Client: This site on Fur, the ferric uptake regulator, mixes greasy and aromatic side chains with charges of both signs. How does a small helical binder satisfy them all?

Consultant: It has to cover the nonpolar patches while giving polar groups suitable partners. Every structure and binding change discussed here comes from a computer prediction, with nothing measured.

Client: The target is: MAVDREQFKQLLKDNGLKITNQRLLVLEALASCPDKHLTAEEIYEMVKAGYPEIGLATVYRTIQLLLELNLIDRINLDDGFVRYEIGNVGLGTAEHHHHHLICVNCGKVISFKDDLLEELEEKIMETTGFHVMDHEVKLYGRCAECGGKLIEEERN

The starting binder is: SEFDDGNMLAILERLAAKVEKKLSPRGRKELRKIIKRLRKAVKDKDKKKVRRAIGFLLMLAFSAGGDDPDIAAFIEFLEKLLNDEEVLKRLIRQ

The two are predicted to dock like this:
């Protein structure tokens, strides 16, 4: 899953884009946190650390460009929280389980990989003949920080 | 006239209306949704949500194509709001 700077340079070249510092830094920011889904503001802060002159509008322009080229993916929450993650370009086979836990209070997105659905998929194939190719699980709730307050209030 | 009152949100919405005419039906729906969120964020004086809404408007405008003069003017206005803290503060304080 790790993609280095030379792979990102080649990726930009293959898509007809000039290699610029802001484009590389955005891709590197997303790649450096593969388990974390970053907001545009978080990307901006990470890129600004290495490129202090960058403006927020340039970050949004870069994100939009990379989305249109499918180099990054968007996770859209109905509450106005949008996050981005590196796409599977350059990783070979590209299937991913998209299992996300979404905190309705603070908007945190947590990836999880414990997939008990494999047993269900086998049963579905056995009983119906349906060939499951992929699935996605999104669970909405409260993260540990937000859920702890609710439990304490109920005990009091 | 809204043009003369100096209300930054009214100016933004007037520019957005010109861009809306150039969008696909899906793009128009998305534009209206983001504008609704922007109005609420400005009313709430929530600077973070205002920036976010402006960023989404900018991304929508980029995807619509910058060669159109109305879209280009909208992009320029949105970029100024995102890149200049004092301009952004004036939007929120109105």
């Amino acid at each position: 899953m790790a993609v280095d700077r030379e792979q990102f340079k080649q990726l930009l070249k293959d898509n007809g884009l000039k290699i610029t510092n802001q484009r590389l830094l955005v891709l590197e920011a997303l790649a450096s946190c593969p388990d974390k889904h970053l907001t545009a503001e978080e990307i901006y802060e990470m890129v600004k650390a290495g490129y202090p002159e960058i403006g927020l509008a340039t970050v949004y322009r870069t994100i939009q460009l990379l989305l249109e080229l499918n180099l990054i993916d968007r996770i859209n929450l109905d509450d106005g929280f949008v996050r981005y993650e590196i796409g599977n370009v350059g990783l070979g086979t590209a299937e991913h389980h998209h299992h996300h836990l979404i905190c309705v209070n603070c908007g945190k997105v947590i990836s999880f990989k414990d997939d008990l659905l494999e047993e269900l998929e086998e049963k579905i194939m056995e009983t119906t003949g349906f060939h499951v190719m992929d699935h996605e699980v999104k669970l909405y709730g409260r993260c540990a920080e937000c859920g702890g307050k609710l439990i304490e209030e109920e005990r009091n | 006239s809204e043009f003369d009152d100096g209300n930054m949100l009214a100016i933004l919405e007037r520019l957005a209306a010109k861009v809306e005419k150039k969008l696909s039906p899906r793009g128009r729906k998305e534009l209206r949704k983001i504008i609704k969120r922007l109005r609420k964020a400005v009313k709430d004086k929530d600077k973070k949500k205002v920036r976010r809404a402006i960023g989404f408007l900018l991304m929508l405008a980029f995807s619509a194509g910058g060669d159109d003069p109305d879209i280009a003017a909208f992009i320029e206005f949105l970029e100024k709001l995102l890149n200049d803290e004092e301009v952004l503060k004036r939007l929120i304080r109105q």

The first candidate swaps E to R at position 30 and E to Q at position 79 of the binder.

Consultant: E30 has no stable contact, while E79, in helix 4, rests against target A57 and forms a salt bridge with target R61. Predicted affinity is much lower, with no reliable pose. Losing that charge pair is a plausible cause, though the swaps aren't separated.

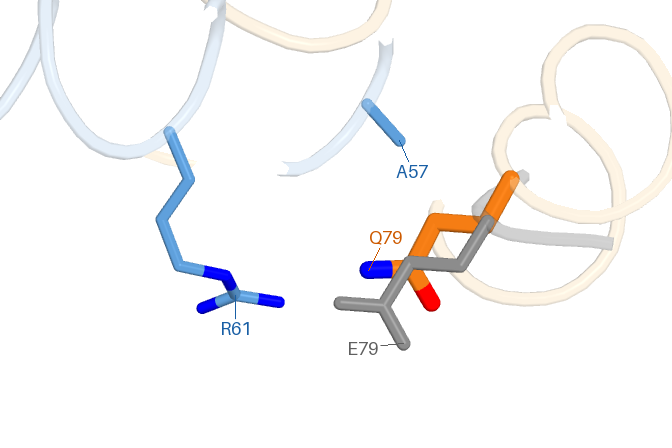
E to Q at position 79 near target A57 and R61, with old side chains gray, new ones orange and target residues blue. Only one of the repeated predictions is pictured each time, with dashes for its possible hydrogen bonds; some don't hold up in repeat predictions, and the text doesn't count them.

Client: What about R to Q at position 52 with M to Y at position 59?

Consultant: Both sit in helix 3. R52 pairs with target E41 and touches F81; M59 lies against target Y60 and Q64. The modelled interaction gets far weaker, and the binder's placement is uncertain. A lost charge or a bulky ring could be responsible.

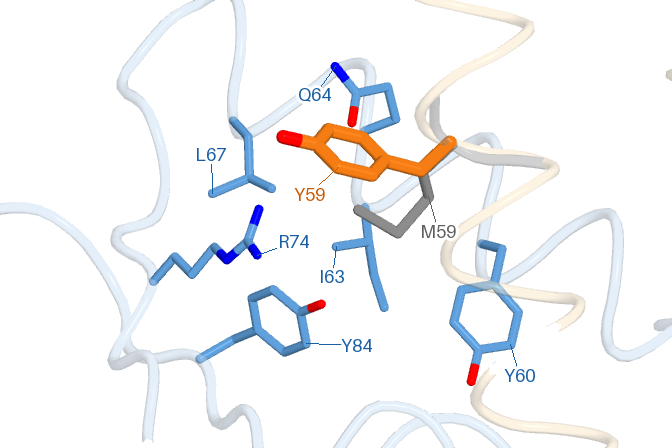
M to Y at position 59, overlaid on the parent's pose, near target Y60, Q64 and Y84.

Client: And M to Q at position 59 alone?

Consultant: Replacing the methionine that touches Y60 and Q64 is expected to hurt. Glutamine keeps Y60 and hydrogen-bonds to target Y84, but loses Q64. Nonpolar packing seems worth more here than that bond.

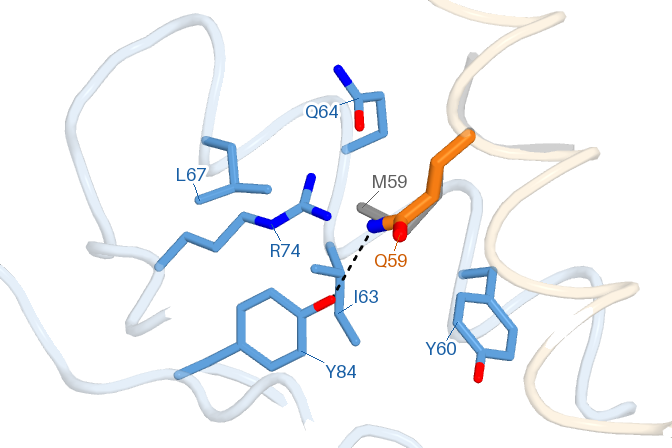
M to Q at position 59 among target Y60, Q64 and Y84.

Client: Next is R to E at position 37 with L to K at position 58.

Consultant: R37, in helix 2, only grazes target G80; L58, in helix 3, sits against target A57. This candidate is a far poorer predicted binder, without a dependable pose. Lysine may resent a nonpolar contact, but either swap could matter.

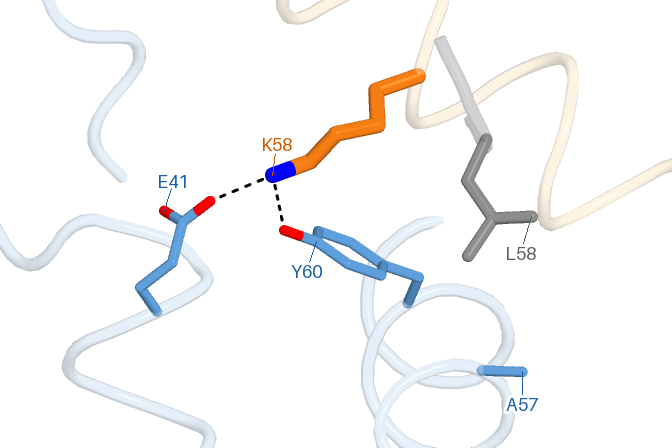
L to K at position 58 near target A57 and Y60.

Client: How about F to D at position 62?

Consultant: That helix 3 ring lies against target R61 and Q64. The swap is predicted to boost binding, so this candidate becomes the parent. D62 forms a salt bridge with R61, which probably prefers a carboxylate to a ring. Binder L58 also reaches R61 and M59 reaches target I63, while the R52 contact with F81 and binder L82's contact with Y60 disappear.

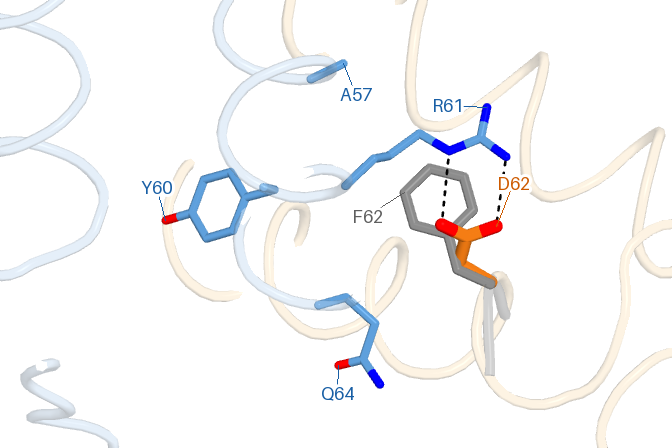
F to D at position 62 near target R61 and Q64.

Client: On that parent, L to V at position 82?

Consultant: L82, in helix 4, covers target L56 and A57. Predicted affinity is lower with valine. It touches the same two residues, while M59 loses I63 and R52 regains F81. The shorter, branched side chain may fill the space less well or suit the helix less.

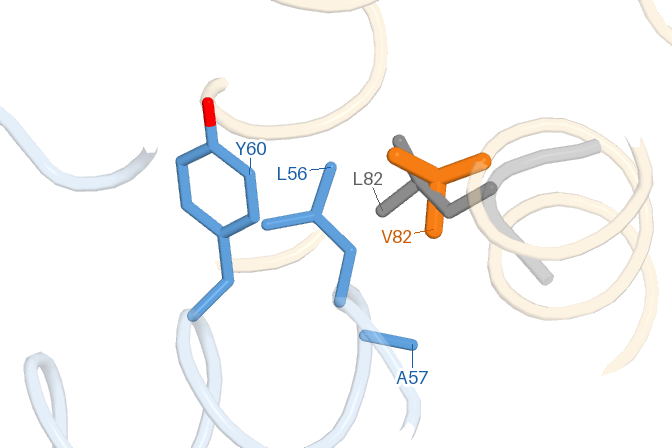
L to V at position 82 beside target L56 and A57.

Client: E to M at position 79?

Consultant: The glutamate still touches A57 and pairs with R61. Swapping it is predicted to diminish binding sharply, and no trustworthy pose emerges. This single swap suggests the charge matters even with D62 present.

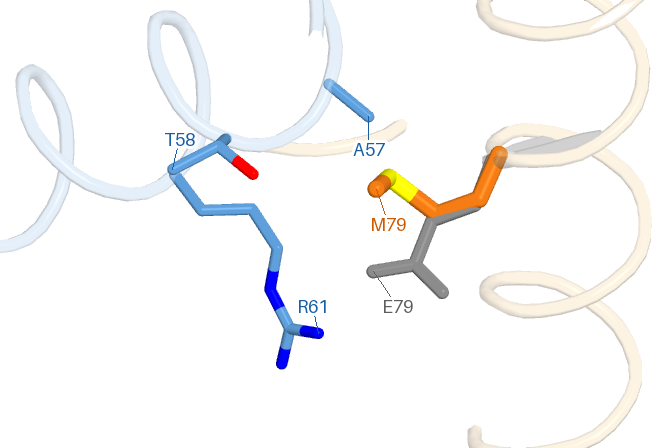
E to M at position 79, overlaid on the parent's pose, near target A57 and R61.

Client: R to L at position 51 with R to I at position 52?

Consultant: In helix 3, R51 leans on target L56, and R52 pairs with E41. The modelled interaction gets weaker. The new residues touch the same partners, but isoleucine cannot form a salt bridge, the likelier explanation.

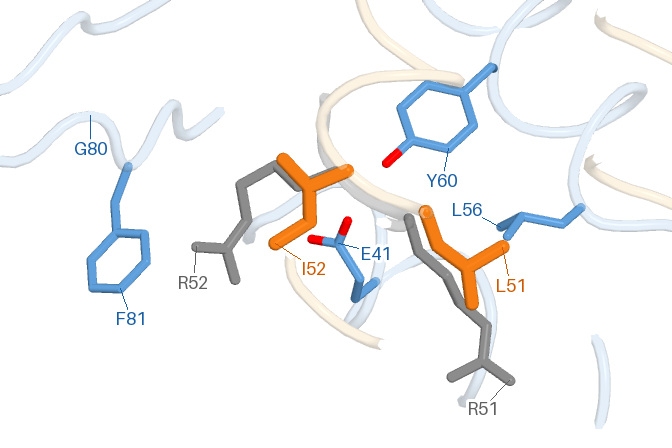
R to L at position 51 and R to I at position 52 near target E41 and L56.

Client: R to Y at position 37 with M to Y at position 59?

Consultant: R37 brushes target D78, D79 and G80, while M59 nestles among Y60, I63, Q64 and Y84. The pair is expected to hurt badly and leaves the pose unresolved. Tyrosine may crowd position 59, though it never appears there without a second swap.

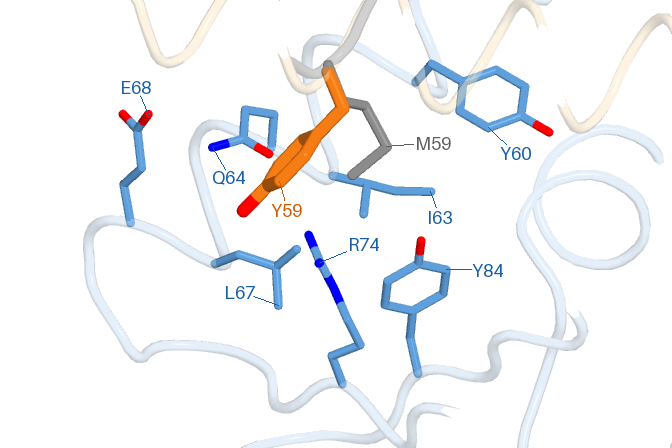
M to Y at position 59, overlaid on the parent's pose, among target Y60, I63, Q64 and Y84.

Client: R to Q at position 51 with N to D at position 83?

Consultant: R51 touches L56, and N83, in helix 4, hydrogen-bonds to the backbone of target L56 and A57. This is a better predicted binder, and both swaps pass into the new parent. Q51 keeps L56; D83 keeps the backbone bonds and adds target G55. A carboxylate may suit the backbone NH groups at the start of that target helix, but neither swap can take sole credit.

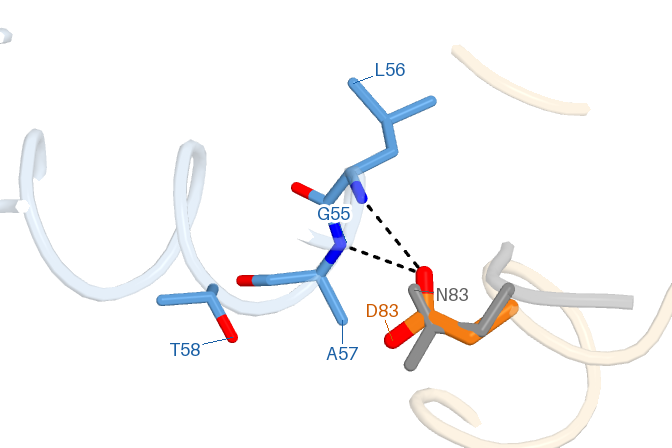
N to D at position 83 beside target G55, L56 and A57.

Client: F to Y at position 56 of the binder?

Consultant: This helix 3 ring rests on target Y60 and V82. Predicted affinity is essentially unchanged, so the parent stays. Tyrosine keeps both contacts and adds a hydrogen bond to the V82 backbone, perhaps only repaying the cost of taking its hydroxyl from water.

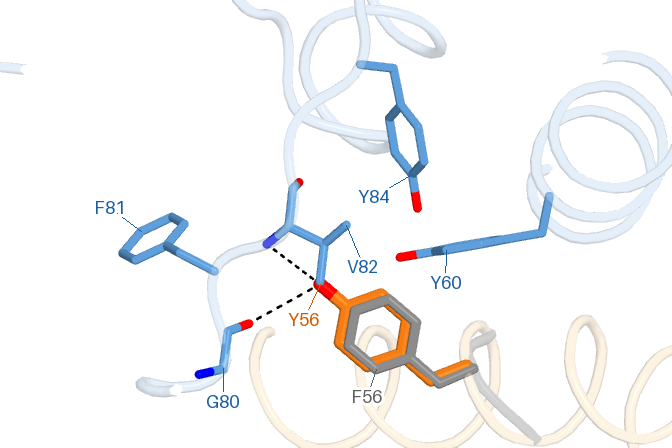
F to Y at position 56 near target Y60 and V82.

Client: I to V at position 75 with D to E at position 83?

Consultant: I75, in helix 4, skims R61; D83 touches G55 and bonds to the L56 and A57 backbone. The modelled interaction holds about level, and neither swap is kept. V75 still skims R61, and E83 preserves those contacts while adding packing against A57. Either acid apparently serves.

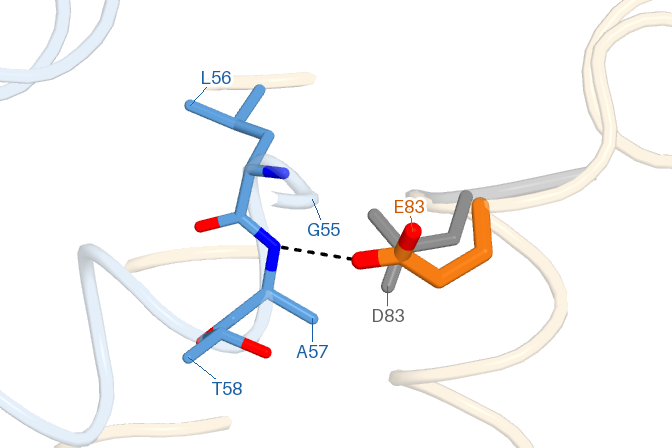
D to E at position 83 beside target G55, L56 and A57.

Client: E to K at position 30 with E to P at position 79?

Consultant: E30 has no lasting target contact; E79 meets A57 and R61. Together the swaps are predicted to diminish binding greatly. K30 remains uninvolved, and P79 keeps A57 but loses the salt bridge. Proline may also distort helix 4.

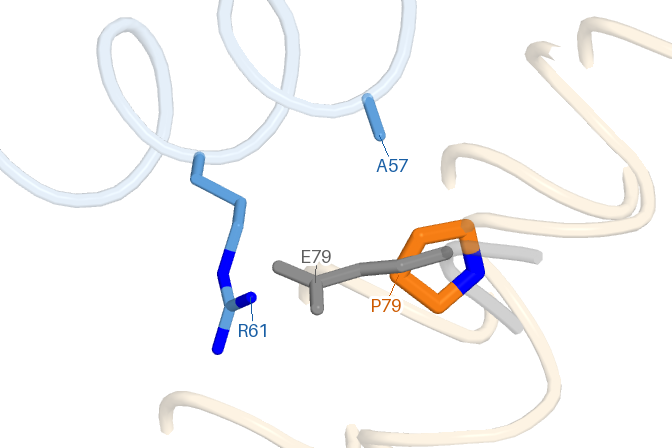
E to P at position 79 near target A57 and R61.

Client: R to W at position 52?

Consultant: The arginine pairs with E41, and predicted affinity is far lower without it. Tryptophan hydrogen-bonds to E41 and lies against it and F81, while binder Q51 loses L56. A neutral, bulky ring seems a poor substitute for the charge.

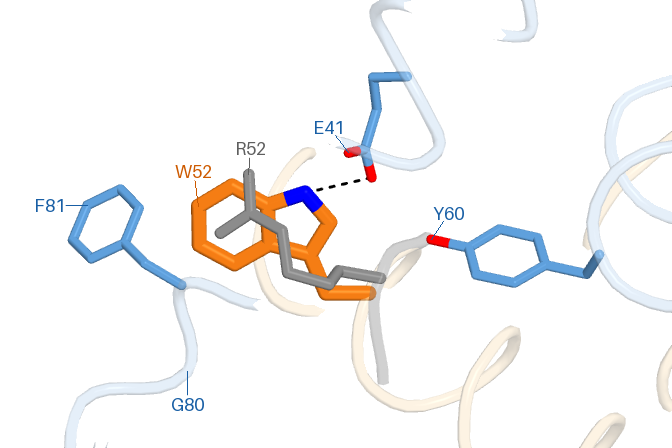
R to W at position 52 near target E41 and F81.

Client: A to K at position 53 with G to E at position 66?

Consultant: Neither A53, in helix 3, nor G66, in a loop, contacts the target consistently. Predicted binding hardly moves, so the parent stands. K53 grazes G80, and E66 forms a salt bridge with R61, which may gain little from a third acid.

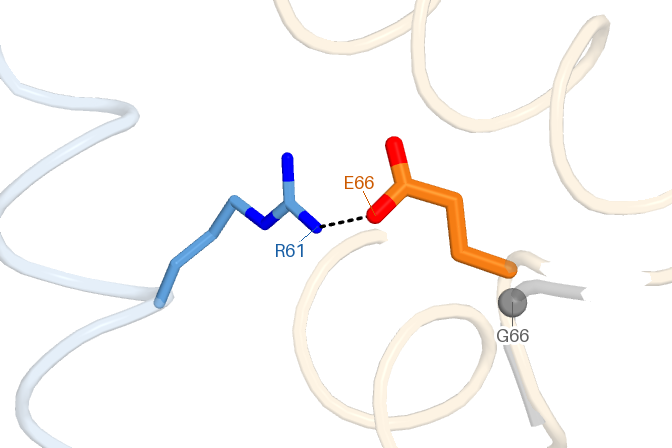
G to E at position 66 near target R61.

Client: Which design is best overall?

Consultant: The one carrying R to Q at position 51, F to D at position 62 and N to D at position 83. It is a far better predicted binder than the start, with a confidently modelled interface.

Its sequence is: SEFDDGNMLAILERLAAKVEKKLSPRGRKELRKIIKRLRKAVKDKDKKKVQRAIGFLLMLADSAGGDDPDIAAFIEFLEKLLDDEEVLKRLIRQ

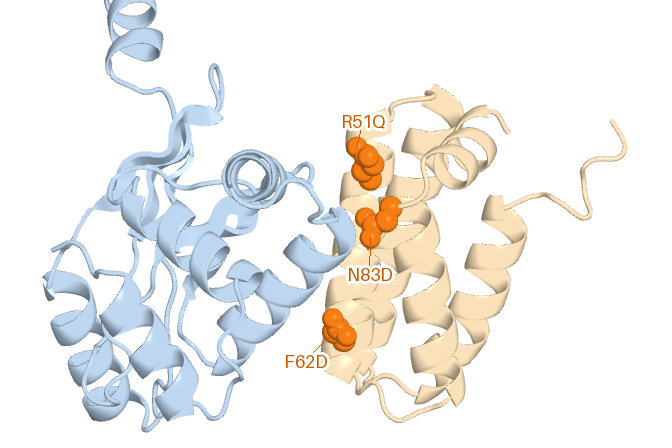
The final complex, with the target pale blue, the binder pale orange and side chains that differ from the start as orange spheres.

Client: So what does this target want?

Consultant: The predictions favor acids at binder positions 62 and 79 facing target R61, and arginine at 52 facing E41. They favor nonpolar packing between those charges: methionine at 59 against Y60, leucine at 82 on L56 and A57, probably leucine at 58, and phenylalanine or tyrosine at 56 over Y60 and V82. At 83, either acid suits the target backbone, with glutamine accepted at 51. They argue against neutralizing 52 or 79, shortening 82, or putting glutamine at 59, and less certainly against tyrosine at 59 or lysine at 58.